# Editing a minibinder against a bacterial DUF3224 protein

The target is a bacterial DUF3224 domain-containing protein, and the binder has 90 residues. Every structure and binding effect described here is computed, not measured.

Target sequence: MAGKQIGEFSLKFTTLISSPGPAGDVHRQVIWEGTSTGFGTVFTTTTYSGGSKSGTFSETGTAFLDNGGFLHAIGQGTYESTGTHRWHTTGFLQLSDGRRICHEGDIDLAERSWKGKVFEMS

Starting design: SILSVIINDNELVVELEVTEEQADELLYFLVDLEDFIFDDDHDDDDDDDFFLEVTIHGDNRVTIRASSRNNGDFLVRIFREIVKIFMESR

Structure prediction before any mutation:
Amino acid sequence: MAGKQIGEFSLKFTTLISSPGPAGDVHRQVIWEGTSTGFGTVFTTTTYSGGSKSGTFSETGTAFLDNGGFLHAIGQGTYESTGTHRWHTTGFLQLSDGRRICHEGDIDLAERSWKGKVFEMS
Amino acid sequence: SILSVIINDNELVVELEVTEEQADELLYFLVDLEDFIFDDDHDDDDDDDFFLEVTIHGDNRVTIRASSRNNGDFLVRIFREIVKIFMESR
Repeated sequence: MAGKQIGEFSLKFTTLISSPGPAGDVHRQVIWEGTSTGFGTVFTTTTYSGGSKSGTFSETGTAFLDNGGFLHAIGQGTYESTGTHRWHTTGFLQLSDGRRICHEGDIDLAERSWKGKVFEMS
Repeated sequence: SILSVIINDNELVVELEVTEEQADELLYFLVDLEDFIFDDDHDDDDDDDFFLEVTIHGDNRVTIRASSRNNGDFLVRIFREIVKIFMESR
């Protein structure tokens, strides 16, 4: 259950990698870069499983904090289509400092963006 | 415009300078790649590996890297789609 909203994230597409998936589908990875409130500059890699309508993803990332430190994140989520080349996402991340966060957002391929809200689990 | 091309038996690497529209068309093609791959199934192709990587750089440059060990026509088809975008664009 998502808790209090603690911020927003705004990421931009940089790289798409396509390869054969284990179920005979296309396995897609995307590298995103941008910012997230309270986490500074973020680089994250998502790996998508499923088709164009819906599926799951795994996520790994690093936040480079404004103070020069960094945090790692590992997690999973889901996506579902909200229109052509647009998806709504929900995800869960475990941070290296022990926090757990949820996020909810939207991918818009025309903008090459992934933007949304971040919630702390409590 | 196409800035450089490397093509050999297993690899295609293309560097592009793109307009915003060309970048969109490239990205849409690559996200929709499932339809392209399914059209390739008539060549008795196995479910062998392929690799396709697309990076959009902040100065409207795109790098496309593709490889395949068992589907030589895959690389040619990818290159043809790239060329079509530039032949049809401004």

The binder's third strand pairs with a target strand, with backbone hydrogen bonds from L52, V54 and I56 to target S18, L16 and T14. On the binder's first helix, L27, Y28 and V31 gather around target L109, D32 hydrogen-bonds to target H85, and E20 and D24 form salt bridges with target R112.

Each mutant is made from, and compared with, the running best, which is initially the starting design. Edits always refer to binder residues.

## D32F

Should I prioritize D32F when choosing which binders to make?

Prediction: No, binding falls, and the edit is dropped. Helix residue D32 lies against target H85 and hydrogen-bonds to it. Phenylalanine cannot make that side-chain bond, which may explain the loss, although the mutant's pose is uncertain.

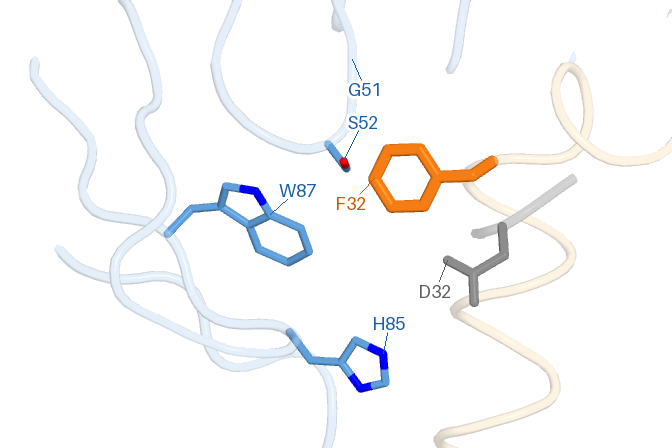
D32F near target S52, H85 and W87, with the old side chain gray, the new one orange and target residues blue. Throughout, dashed lines are the polar contacts of just the one model drawn; only those that persist from model to model count as bonds in the text.

## E34V + D49N + F50I + E53L

What is the expected binding outcome of E34V + D49N + F50I + E53L?

Prediction: Probably little change, so the running best stays. Helix position 34 moves from target V26 to S18 and R28, while strand position 50 leaves target S18, S19 and P20 for V26. Positions 49 and 53 keep their neighbours. Binder F38 gains contact with target V26, but binder V31 loses its backbone hydrogen bond to target R28. Gains and losses may cancel.

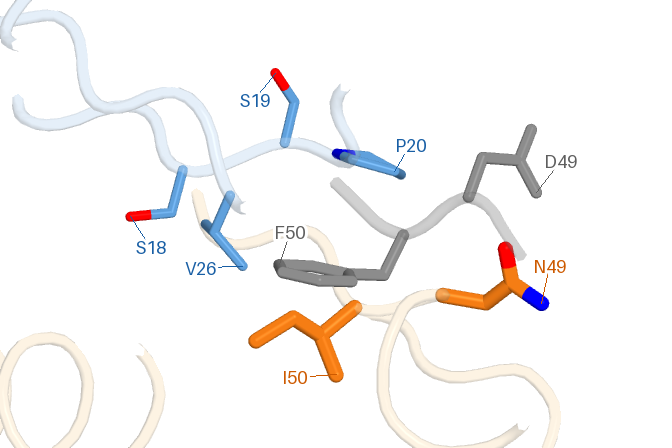
F50I and D49N with target S18, S19, P20 and V26.

## E53F

Is E53F expected to increase affinity for the target?

Prediction: No real change is expected, and the edit is not kept. Strand residue E53 rests against target T15 and I17. The result suggests that its charge is dispensable, but the phenylalanine cannot be placed reliably.

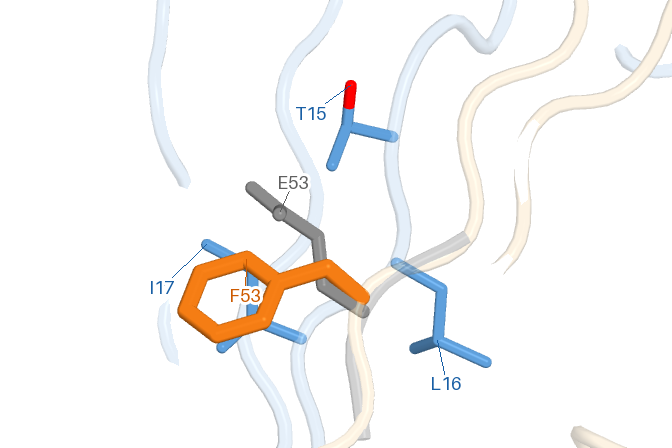
E53F beside target T15, L16 and I17.

## L27F

Is L27F affinity-enhancing, affinity-reducing or neutral?

Prediction: Affinity-reducing, so L27 stays. This helix leucine nestles among target F13, L109 and R112. A rigid ring is also hydrophobic but may fit that space poorly. No dependable pose is available to confirm this.

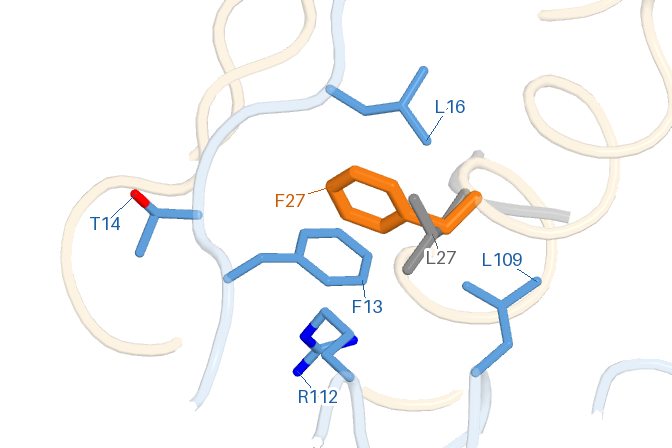
L27F among target F13, L16, L109 and R112.

## V31I + D49I

If I introduce V31I + D49I, does binding go down?

Prediction: Yes, it drops, and neither edit is kept. Helix residue V31 touches target L109 and bonds through its backbone to target R28, whereas loop residue D49 only grazes target P20. Crowding at 31 is plausible, but the pose is uncertain and neither edit is tested alone.

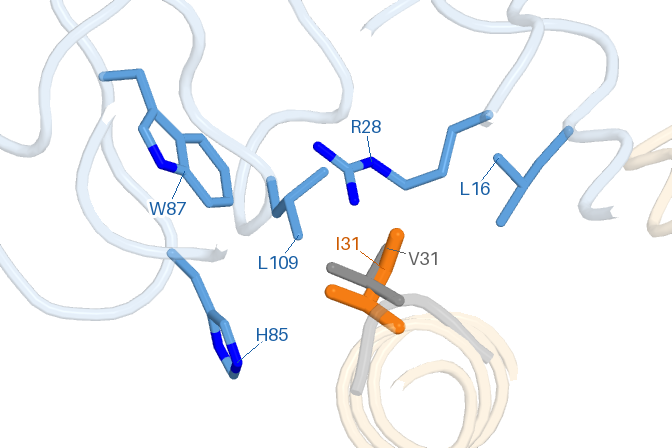
V31I with target L16, R28, H85, W87 and L109.

## F51H

Does F51H deserve priority among binders to make?

Prediction: Not particularly, since binding is about unchanged, and F51 stays. On the strand, F51 leans on target I17, while the more polar histidine only brushes I17 and S18. That hydrophobic contact apparently contributes little.

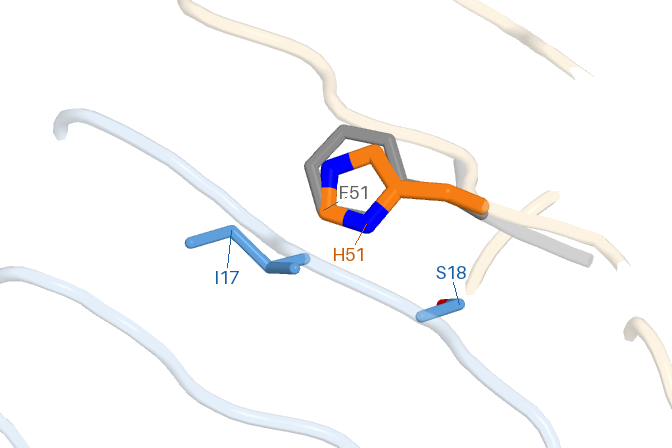
F51H next to target I17 and S18.

## D48E

What is D48E expected to do to binding?

Prediction: Probably very little, and the running best stands. Both acids sit in a loop at the fringe of target P20, so the longer side chain finds nothing new to hold.

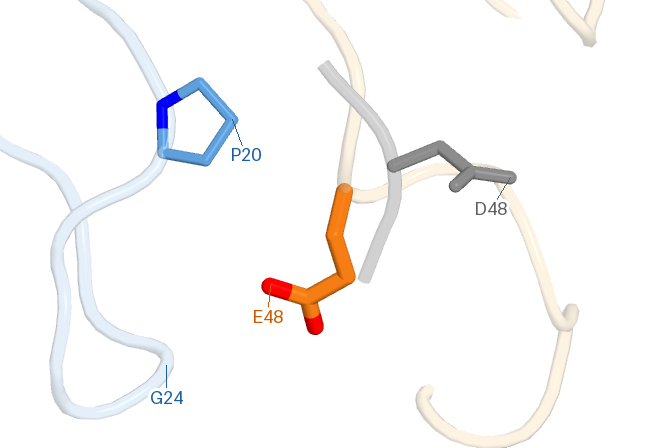
D48E near target P20 and G24, with the old binder laid onto the new pose.

## D32H

Is an increase in affinity expected from D32H?

Prediction: No, a decrease is expected, so D32 stays. Histidine can hydrogen-bond, yet it fares worse than aspartate, as phenylalanine does, and its pose is also unreliable. Target H85 seems to prefer a small, acidic partner to a ring.

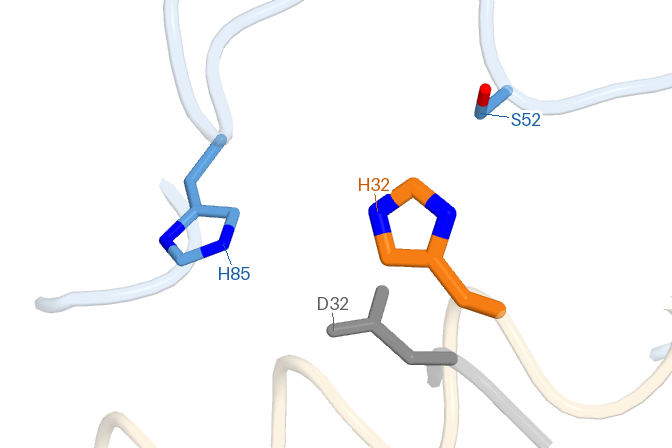
D32H with target S52 and H85.

## D24T + L30M + D49S + T55S

How should D24T + L30M + D49S + T55S be classified for affinity?

Prediction: Affinity-enhancing, and this mutant becomes the running best. On the helix, T24 gives up the salt bridge to target R112 and just grazes A110, while M30 adds a faint contact with target R28. Loop residue S49 remains marginal, and strand residue S55 keeps the hydrogen bond to target T15. Binder V54 now presses against target L16. Closer strand packing may help, but no single edit can be credited.

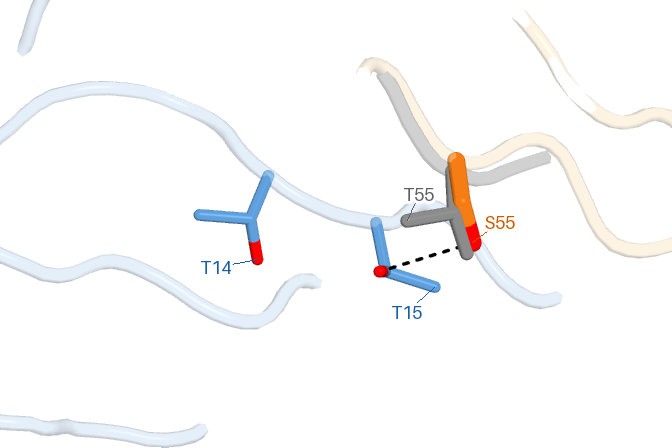
T55S beside target T14 and T15.

## A23R + L33A + L52Y + I56F

Does binding go down if I introduce A23R + L33A + L52Y + I56F?

Prediction: Yes, it drops, and all are discarded. Helix residues A23 and L33 are peripheral, while L52 and I56 pair with the target strand. A ring at 56 could crowd target F13, and arginine at 23 could repel target R112. With no trustworthy pose, both remain guesses.

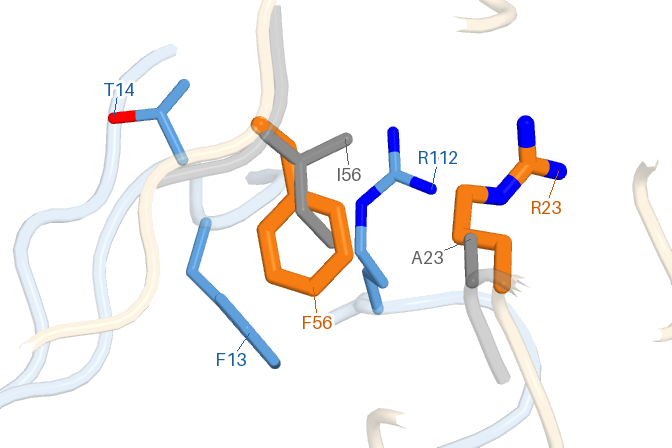
I56F and A23R with target F13, T14 and R112.

## E53K

Should I put E53K high on my list of binders to make?

Prediction: There is no particular reason to, as binding holds level, and E53 stays. Lysine keeps the contact with target T15 but loses I17. These neighbours are uncharged, which may be why reversing the charge matters so little.

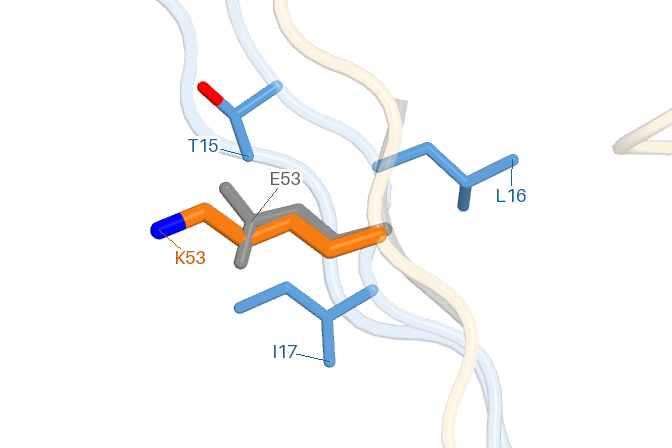
E53K alongside target T15, L16 and I17.

## Y28S

What binding outcome is expected for Y28S?

Prediction: Probably diminished binding, so Y28 stays. The helix tyrosine covers target H85 and L109, whereas serine offers just a hydrogen bond to H85. Binder V31 gains contact with target W87, but binder V54 loses target L16. A small polar group seems a poor substitute for the ring's broad surface.

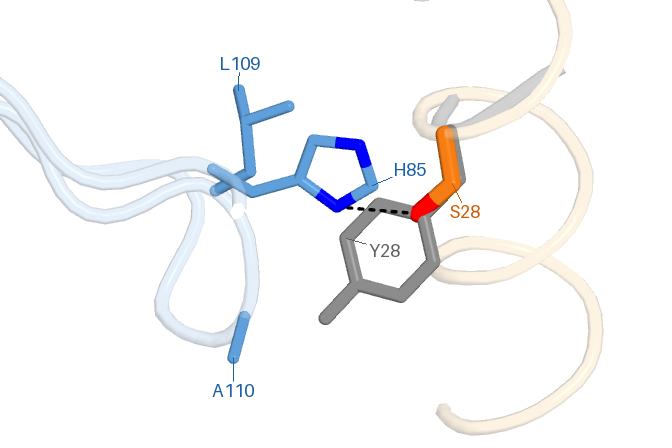
Y28S with target H85, L109 and A110.

## L27I + E53D

Is L27I + E53D expected to raise affinity?

Prediction: No, a large decrease is expected, and the pair is rejected. The mutant has no reliable pose. Since position 53 tolerates other replacements, suspicion falls on L27I, whose branch near the backbone may fit badly against target F13 and L109. The edits are not separated, however.

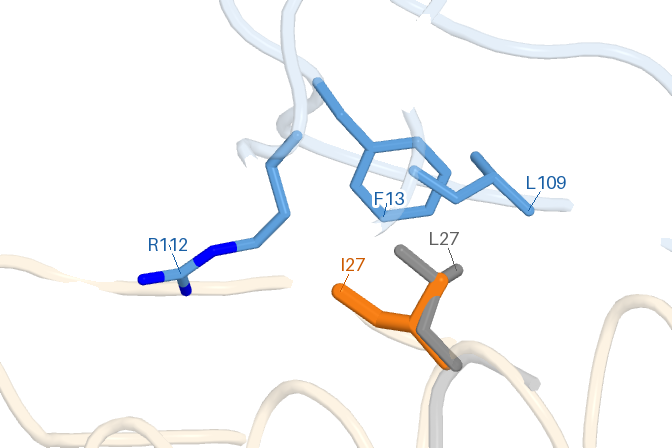
L27I among target F13, L109 and R112.

## L52S

Does L52S count as affinity-enhancing, affinity-reducing or neutral?

Prediction: Affinity-enhancing, making this the running best. Serine keeps leucine's backbone hydrogen bond to target S18, a bond that needs no large side chain. Elsewhere, binder F38 loses contact with target G24. These contacts do not explain the gain.

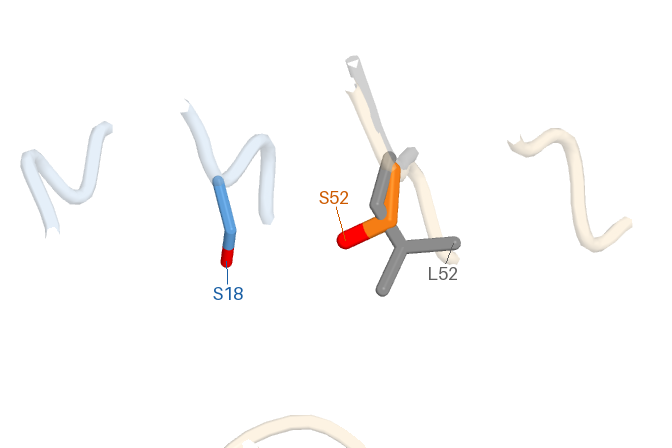
L52S opposite target S18.

## E20D + V54I

So if I introduce E20D + V54I, does binding go down?

Prediction: No, it goes up, and both edits join the running best. The shorter helix acid retains the salt bridge to target R112. On the strand, I54 keeps both the backbone bond and the packing with target L16. Its extra carbon may fill that hydrophobic spot better, though either edit could be responsible.

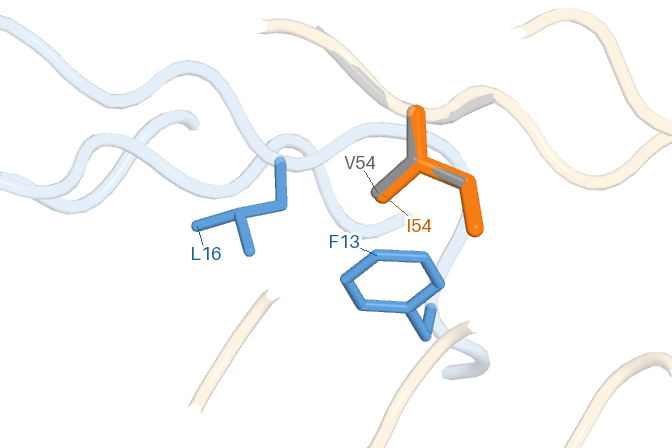
V54I with target F13 and L16.

## L27M + D48E + S55T + I56W

Should I prioritize making L27M + D48E + S55T + I56W?

Prediction: No, binding falls sharply, and the running best is unchanged. D48E alone is neutral in an earlier design, and S55T restores the starting residue. That points toward L27M and the bulky I56W, both at positions touching target F13 and R112. The pose is too uncertain to show what gives way.

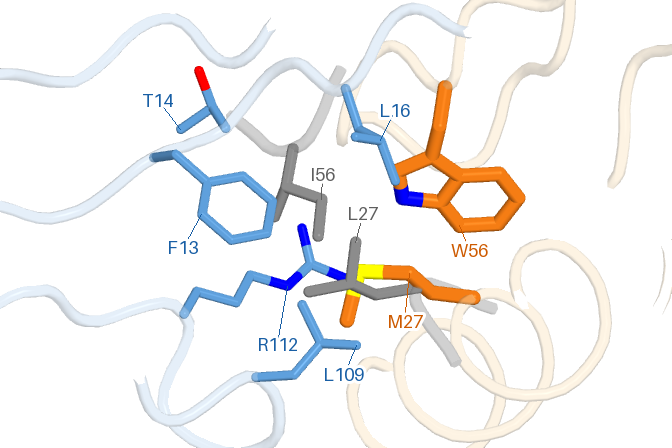
L27M and I56W with target F13, L16, L109 and R112.

## E34P

What is the expected effect of E34P on binding?

Prediction: Probably improved binding, and the edit is kept. In the running best, E34 touches target V26 and forms a salt bridge with target R28. Proline keeps the V26 contact, and binder D35 takes over the bridge. Binder V31 gains contact with target L16, and binder F50 with target S18. Proline often disturbs helices, so a local adjustment may seat this one better.

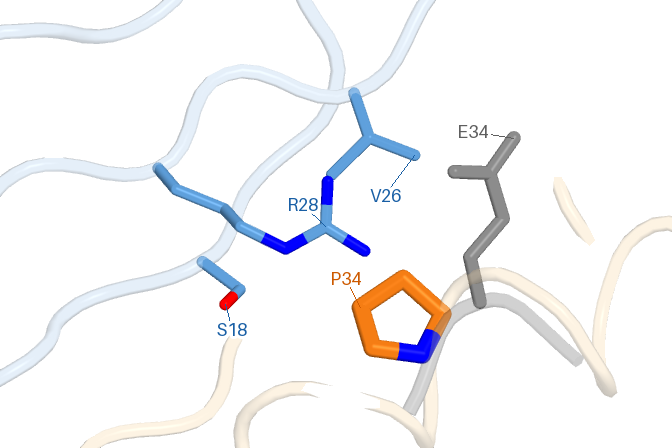
E34P near target S18, V26 and R28.

## What this target wants from a binder

The overall best carries E20D + D24T + L30M + E34P + D49S + L52S + V54I + T55S. It is predicted to bind far better than the starting design, with a confidently modelled interface.

Final design: SILSVIINDNELVVELEVTDEQATELLYFMVDLPDFIFDDDHDDDDDDSFFSEISIHGDNRVTIRASSRNNGDFLVRIFREIVKIFMESR

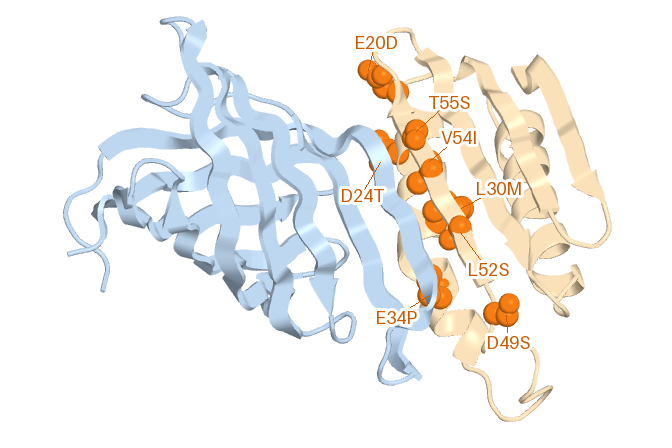
The whole final complex, with the target pale blue, the binder pale orange and side chains that differ from the start as orange spheres.

The predictions favor a binder strand paired with target T14, L16 and S18. Serine suits position 52, a small hydroxyl at 55 bonds to target T15, and isoleucines at 54 and 56 meet target L16 and F13.

On the helix, they favor L27, an aromatic Y28 and a compact V31 around target L109. The preferred model places acids at 20, 32 and 35, facing target R112, H85 and R28, with P34 against target V26.

Binder positions 48, 51 and 53 appear more forgiving. The predictions argue against replacing L27, putting a ring at 32 or shrinking Y28 to serine. Aromatics at 56 and isoleucine at 31 also look unfavorable, though that evidence comes only from combined edits.